# Side-chain swaps in a minibinder against a DUF3168 protein

The target, a DUF3168 domain-containing protein from Rhizobiaceae, possibly one domain of it: MASAELELQGAMVARLKADAPLTSLISGRVYDQPPADLNGVVPAATYPYVTLGEAQTIRDDATCVRGGEIYLTLHAWSRAVGFPEVKRIADAVADSLHDAPLALATNRLNSIEYRQTRVFRDPDGITSHAVIEFVAFTEKP

The starting minibinder, 67 residues long: SPEAEKYYEQFKNAKTLKEMEDAGKKFIKLLEEAQADPKLKELLKELLEMNEEMDALVDEKYEKFEQ

Computed backbone of the complex, before any changes:
Amino acid sequence: MASAELELQGAMVARLKADAPLTSLISGRVYDQPPADLNGVVPAATYPYVTLGEAQTIRDDATCVRGGEIYLTLHAWSRAVGFPEVKRIADAVADSLHDAPLALATNRLNSIEYRQTRVFRDPDGITSHAVIEFVAFTEKP
Amino acid sequence: SPEAEKYYEQFKNAKTLKEMEDAGKKFIKLLEEAQADPKLKELLKELLEMNEEMDALVDEKYEKFEQ
Repeated sequence: MASAELELQGAMVARLKADAPLTSLISGRVYDQPPADLNGVVPAATYPYVTLGEAQTIRDDATCVRGGEIYLTLHAWSRAVGFPEVKRIADAVADSLHDAPLALATNRLNSIEYRQTRVFRDPDGITSHAVIEFVAFTEKP
Repeated sequence: SPEAEKYYEQFKNAKTLKEMEDAGKKFIKLLEEAQADPKLKELLKELLEMNEEMDALVDEKYEKFEQ
């Protein structure tokens, strides 16, 4: 039995890499772990990009359906001046994934819903960071 | 820094979105270079202050260009 979280994250990455509004902003730069040098520093040429964030699966015990709720985040990173670029990226990610009919290999996606975006200036004073939150409802075959 | 002031003025006086973004990109490159070199701590401080000024202007300029 394949993990719904794993299948969902894979489908999300594939959809984002194929999304024209998003790829116009970041090309195919959607990562689990972004490129980094020996010191863990992400090269300047990598920005802007999107990474997978944390995911949390909660079993739905209230139904006869074998399924669950998956809370997950994606992160956008930008070094353009101000927040507009990272906000545009986050909007494109949200638009791509909200109510998206993602095909999972074995599990069924009932729905994926955008929740919110929070935007921050990183401690380096240069990098803009968006946290983009979703909830997905899945069902085992 | 004369180079930083040049890009700041190009950003501030930009007449198109592309001009503004290009100037901002050049300014950010200087900031990244200063961040990477410990000898440039005073320059980095100056550039971060200028970047905050650019941050304060950016929303207003985007609204103008997208009309």

The site centered on two target loops, one carrying Arg79, Val81 and Gly82, the other Gly125 and Ile126. Beside them lay Arg121, on a strand, and Pro84 and Arg88, on a helix. The starting binder met this mix of nonpolar surface and positive charge with three helices. Its Phe11, Ile28 and Met54 gathered around the target's Val81, while its Glu32 and Asp55 formed salt bridges with Arg79 and Arg121, respectively.

All structures and binding outcomes here are predictions, with no experimental measurements behind them. Each trial made its swaps in the running best, beginning with the starting design.

Trial 1. With Thr16Asn/Asp55Glu, predicted engagement of the target intensified. On the binder's helix 3, Asp55 had hydrogen-bonded to the backbone of target Gly82 and paired with Arg121. Glu55 kept the salt bridge and rested against Gly82 instead, and binder Ile28 picked up target Arg79. The longer acid may have reached Arg121 more comfortably. Loop position 16 made no lasting contact either way, though its share cannot be separated. Both swaps were carried forward.

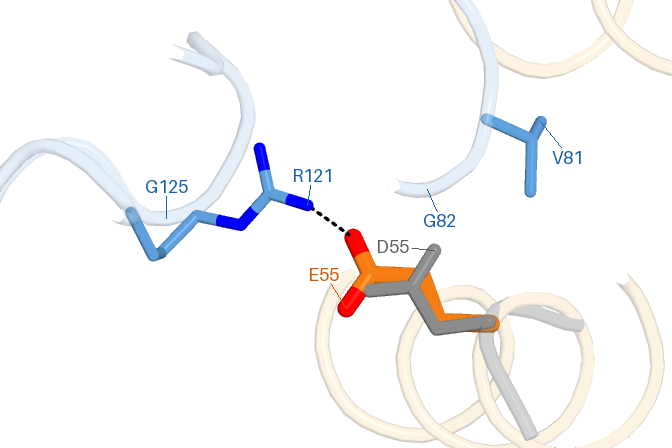
Asp55Glu near target Val81, Gly82, Arg121 and Gly125, with the old side chain gray, the new one orange and target residues blue. Only one of the repeated predictions is pictured each time, with dashes for its possible hydrogen bonds; the text goes by what most predictions agree on, which may be fewer bonds.

Trial 2. Per the model, Glu55Arg/Val58Ile/Tyr62Asp probably impaired recognition of the target severely. The variant could not be placed reliably, so its contacts were unknown. All three swaps lay on helix 3, where Glu55 had paired with target Arg121, and Val58 and Tyr62 had covered Pro84. Facing one arginine with another, while replacing an aromatic ring with a small acid, plausibly undermined this face.

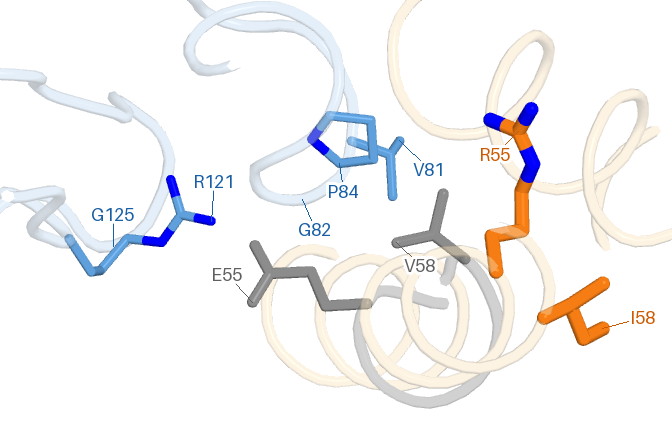
Val58Ile and Glu55Arg, overlaid on the earlier design's pose, with target Gly82, Pro84 and Arg121.

Trial 3. The Leu31Phe/Asp59Glu/Tyr62Lys variant looked, in the prediction, like a much worse binder than the running best, and had no dependable placement. Previously, Leu31 on helix 2 had touched target Ile126, Tyr62 had lain against Pro84, and Asp59 had only grazed that proline. Phenylalanine might have crowded Ile126, and lysine would have exchanged a flat ring for a positive charge near the target's Arg88.

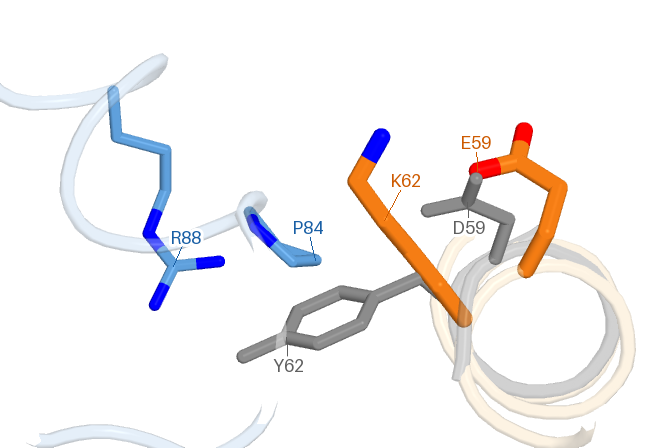
Tyr62Lys and Asp59Glu with target Pro84 and Arg88.

Trial 4. For Phe11His/Ile28Phe/Glu55Tyr, computed engagement waned sharply, and no trustworthy arrangement emerged. Phe11 on helix 1 and Ile28 on helix 2 had both contacted target Val81. The swaps made one more polar and the other bulkier, while tyrosine removed the charge that had paired with target Arg121. Any of these could have been responsible.

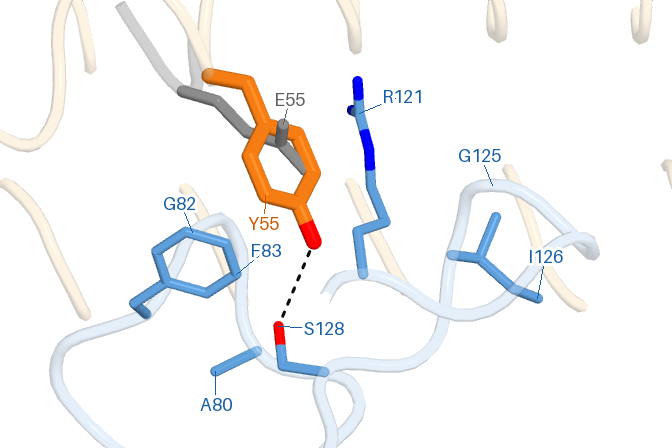
Glu55Tyr with target Gly82, Phe83, Arg121 and Gly125.

Trial 5. Per the model, Leu31Val/Leu57Ile probably enhanced recognition greatly. Val31 touched target Ile126 as leucine had, and position 57 on helix 3 had no lasting target contact before or after. Binder Ile28 traded target Arg79 for Ile126, and binder Asn51 gained a hydrogen bond to the backbone of Gly125. The shorter valine may have let that target loop settle closer, although Ile57 could have helped from within the binder. This variant became the running best.

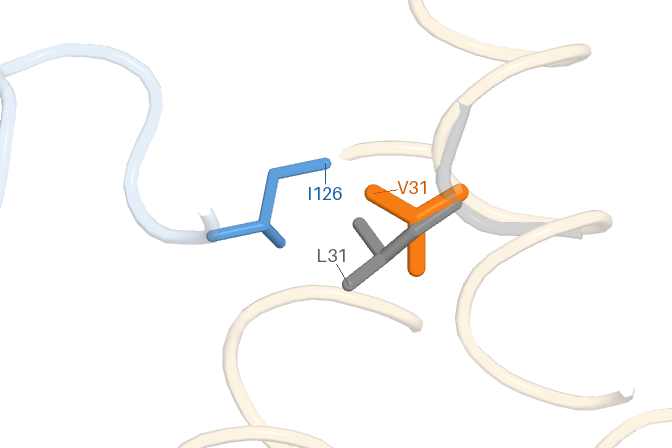
Leu31Val beside target Ile126.

Trial 6. The Phe11Asp/Met54Gln variant looked like a far weaker predicted binder than the running best. Both positions had contacted target Val81. Gln54, on helix 3, still did, but Asp11 hardly reached it. Elsewhere, binder Gln35 lost the hydrogen bond it had been making to the backbone of target Asp124, and binder Leu48 left Gly125. Despite some new contacts, polar groups probably made poor surroundings for a valine, which offers them no hydrogen-bonding partner on its side chain.

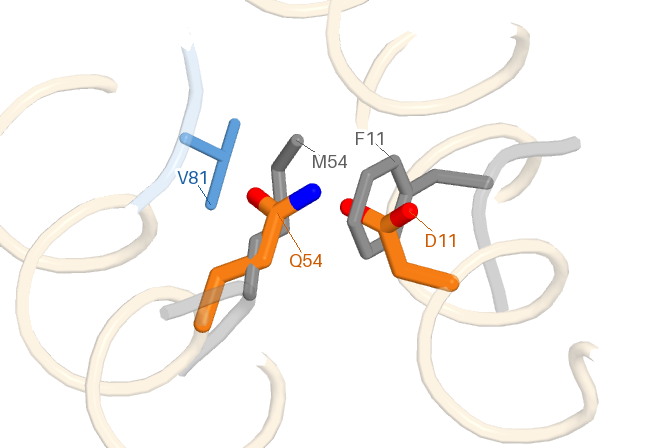
Met54Gln and Phe11Asp around target Val81.

Trial 7. With Ile28Thr/Asn51Gln/Val58Ile, modelled engagement fell steeply, leaving no credible complex to inspect. Ile28 had spanned target Val81 and Ile126, Asn51 had bonded to the Gly125 backbone, and Val58 had touched Pro84. Threonine offers less nonpolar surface, and glutamine could have overshot the hydrogen bond. Val58Ile had also appeared in trial 2, but in neither case was it tested alone.

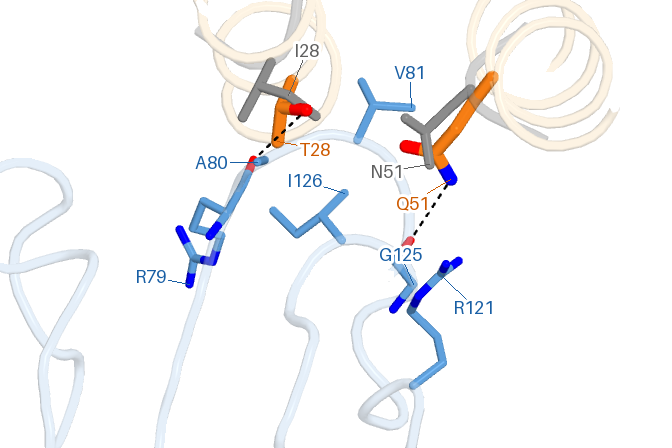
Ile28Thr and Asn51Gln with target Val81, Gly125 and Ile126.

Trial 8. Per the model, Glu32Asp/Glu55Leu probably did great harm to recognition. On helix 2, Asp32 kept the salt bridge to target Arg79, but no longer lay along that residue and touched Ala44 instead. Leu55 contacted target Val81 and Arg121 with no charge to pair with the arginine. Binder Val58 also left Pro84, and Gln35 switched its hydrogen bond from Asp124 to Arg79. Nonpolar contact at 55 seemed a poor substitute for a salt bridge.

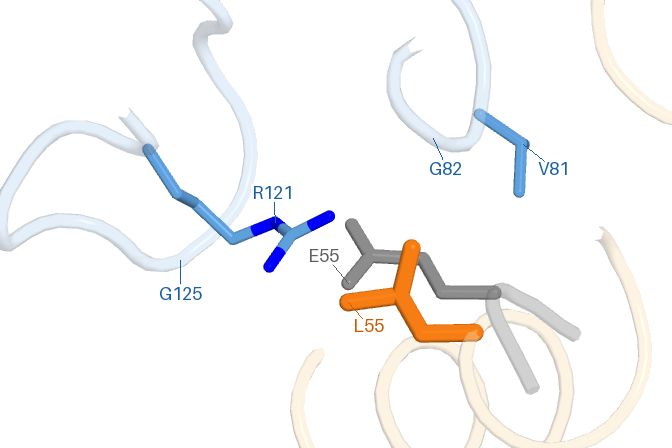
Glu55Leu with target Val81, Gly82, Arg121 and Gly125.

Trial 9. The Glu32Asp/Val58Ala variant looked, by computation, like a much poorer binder than the running best. Asp32 again paired with target Arg79 without glutamate's close side-chain contact, while Ala58 kept Pro84 and added Val81. Around the target's other loop, binder Ile28 lost Ile126, Gln35 lost Asp124, and Leu48 slid from Gly125 to Ile126. Shortening these side chains may have shifted the binder's seating, so retaining the charge was apparently not enough.

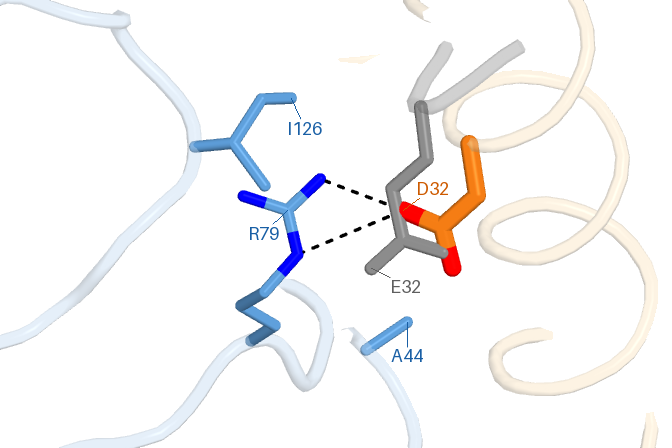
Glu32Asp with target Ala44, Arg79 and Ile126.

Trial 10. For Glu32Leu/Asp59Phe, predicted engagement dropped heavily. Leu32 lay against target Arg79 and Ile126 but could not form glutamate's salt bridge. Phe59 made no lasting contact where aspartate had brushed target Pro84, and binder Leu48 lost Gly125. The missing charge pair was the likelier cause, since position 59 had contributed little contact.

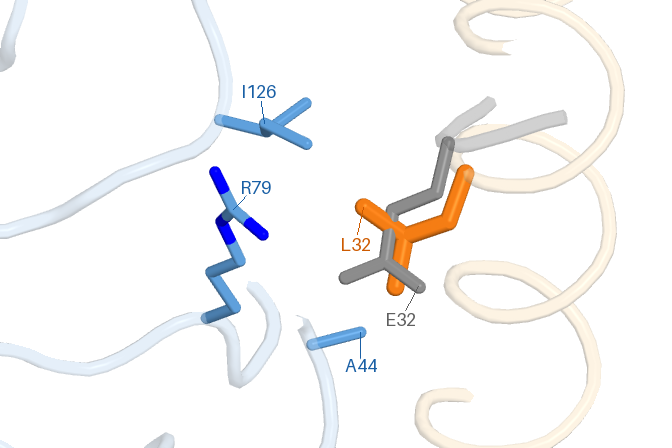
Glu32Leu with target Ala44, Arg79 and Ile126.

Trial 11. Per the model, Val31Leu/Glu32Lys/Gln35Glu probably weakened recognition drastically, and the variant's position on the target was uncertain. These helix 2 residues had met target Ile126, Arg79 and the Asp124 backbone, respectively. The swaps undid the shortening at 31 and would have set a base near Arg79 and an acid near Asp124, so repulsion was a reasonable suspect.

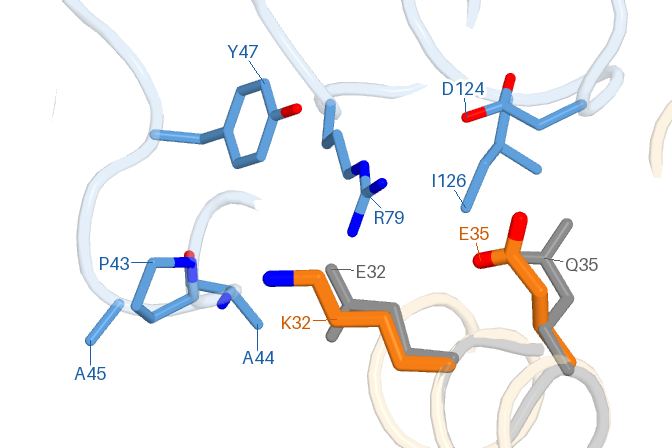
Gln35Glu and Glu32Lys, overlaid on the earlier design's pose, with target Arg79, Asp124 and Ile126.

Trial 12. The Glu21Asp/Glu32Leu/Asp59Asn variant looked like a far worse binder than the running best in the calculations. Glu21, on helix 2, had formed a salt bridge with target Arg88, whereas Asp21 sat near the like-charged Glu85. Leu32 again touched target Arg79 and Ile126 without a charge pair, Asn59 had no lasting contact, and binder Leu48 lost Gly125. Giving up both arginine partners probably accounted for much of the decline.

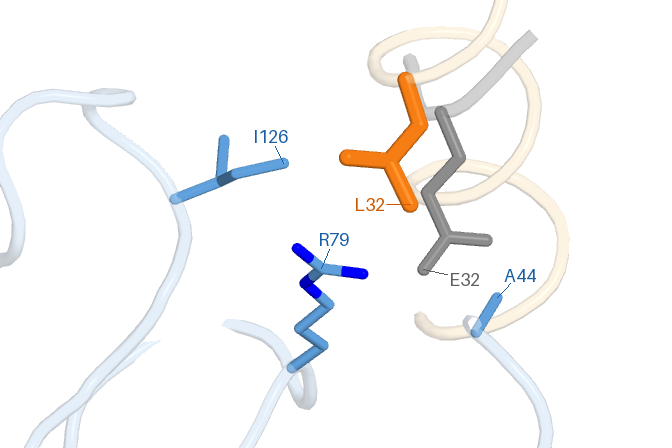
Glu32Leu beside target Ala44, Arg79 and Ile126.

Trial 13. With Glu32Tyr/Glu55Thr, computed engagement diminished greatly. Tyr32 rested against target Ala44 and Arg79, while the short Thr55 only skimmed Val81, Gly82 and Arg121. Neither retained glutamate's salt bridge. An aromatic ring can interact favorably with arginine, but here it did not appear to make up for the lost acids.

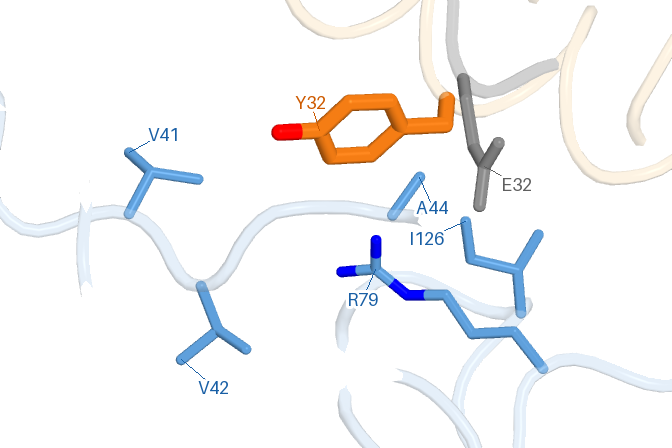
Glu32Tyr with target Val41, Val42, Ala44, Arg79 and Ile126.

Trial 14. Per the model, Glu32Trp/Glu55Lys probably impaired recognition profoundly. No reliable binding geometry was found. The same glutamates were removed, this time putting a bulky neutral ring where target Arg79 had found its partner and a positive charge where Arg121 had. Lost attraction, crowding and repulsion could all have contributed.

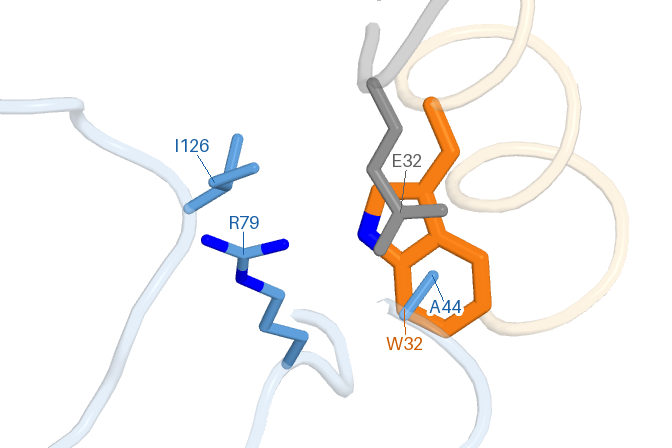
Glu32Trp with target Ala44, Arg79 and Ile126.

Trial 15. The Leu48Phe/Asn51Val variant looked like a worse predicted binder than the running best. On helix 3, Phe48 kept leucine's contact with target Gly125 and added Ile126, but Val51 lost asparagine's hydrogen bond to the Gly125 backbone. Binder Glu55 left target Gly82, and target Glu85 gained both a salt bridge with binder Lys25 and an unfavorable neighbor in Glu21. The lost hydrogen bond may have outweighed the added nonpolar contact.

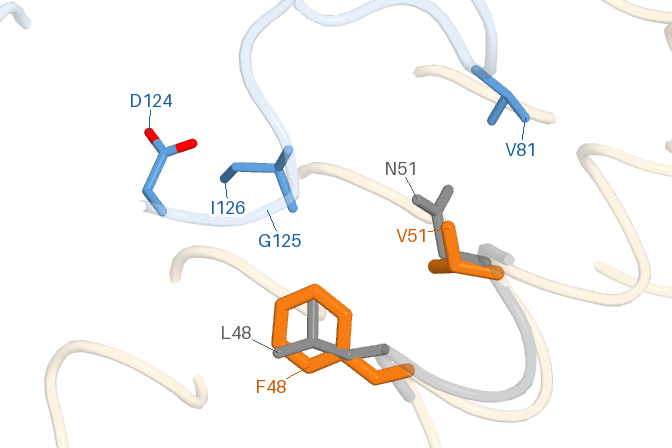
Leu48Phe and Asn51Val with target Val81, Asp124, Gly125 and Ile126.

Trial 16. For Ile28Leu/Glu55Arg, modelled engagement waned dramatically. Leu28 preserved the contacts with target Val81 and Ile126 and added Ala80. Arg55, however, lay against target Arg121, turning an attractive pair into a like-charged one. Binder Glu52 paired with Arg121 instead, and Lys25 with target Glu85, while Leu48 lost Gly125. The new salt bridges apparently could not offset the charge reversal.

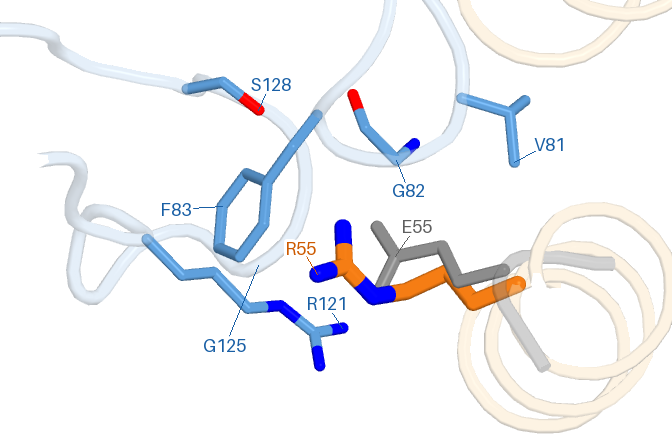
Glu55Arg with target Val81, Gly82, Phe83 and Arg121.

Trial 17. Per the model, Gln35Met/Glu53Lys/Glu66Ile probably enhanced recognition. Met35 gave up glutamine's hydrogen bond to the target's Asp124 backbone and nestled against Asp124 and Ile126. Position 53 had no lasting contact either way, and Ile66 lost glutamate's faint touch on target Arg88. Binder Glu32 added target Ala44, and Val58 added Val81. Methionine's flexible, nonpolar chain plausibly suited the surface around Ile126, though its effect was not isolated. All three swaps were kept.

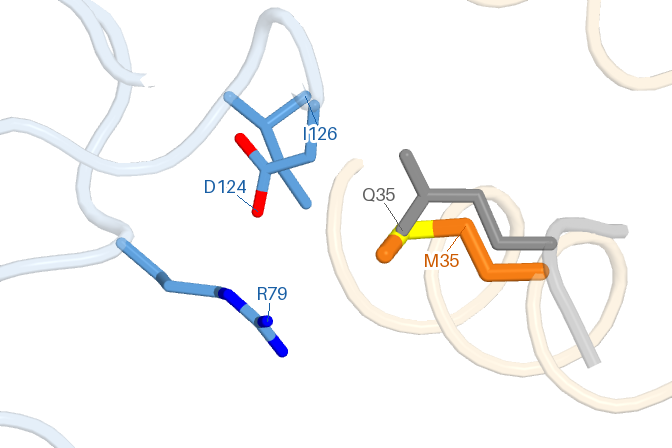
Gln35Met with target Arg79, Asp124 and Ile126.

The trial 17 design was the best overall, with a confidently modelled interface and far better predicted binding than the start. It carried Thr16Asn/Leu31Val/Gln35Met/Glu53Lys/Asp55Glu/Leu57Ile/Glu66Ile.

Its sequence: SPEAEKYYEQFKNAKNLKEMEDAGKKFIKLVEEAMADPKLKELLKELLEMNEKMEAIVDEKYEKFIQ

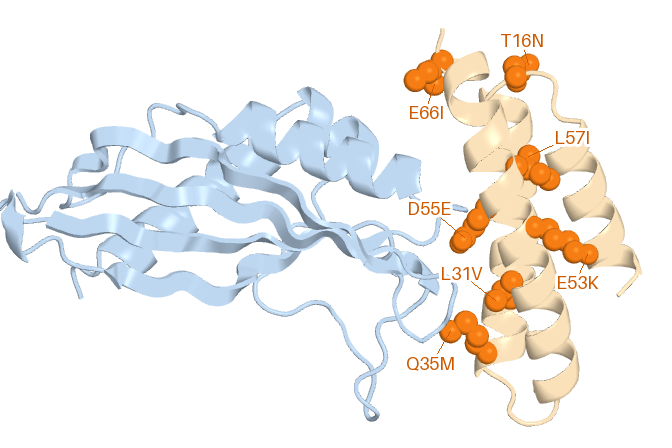
The whole final complex, with the target pale blue, the binder pale orange and side chains that differ from the start as orange spheres.

For this target, the predictions favored nonpolar contacts flanked by acids. Binder Phe11, Ile28, Met54 and Val58 surrounded target Val81, while Ile28, a compact Val31 and a flexible Met35 covered Ile126. Val58 and Tyr62 lay over target Pro84, the tyrosine also hydrogen-bonding to Arg88, and Asn51 supplied a short polar side chain for the Gly125 backbone. Glutamates at binder positions 21, 32 and 55 paired with target Arg88, Arg79 and Arg121, respectively.

Since swaps always came in groups, the advice on any one position remains an inference. The predictions argued against shortening those glutamates, neutralizing or reversing the charge at 32 or 55, placing polar side chains around target Val81, and stripping position 51 of its hydrogen bond or position 62 of its ring. Above all, they favored a binder that kept close nonpolar cover over Val81 and Ile126 while offering Arg79 and Arg121 a glutamate each.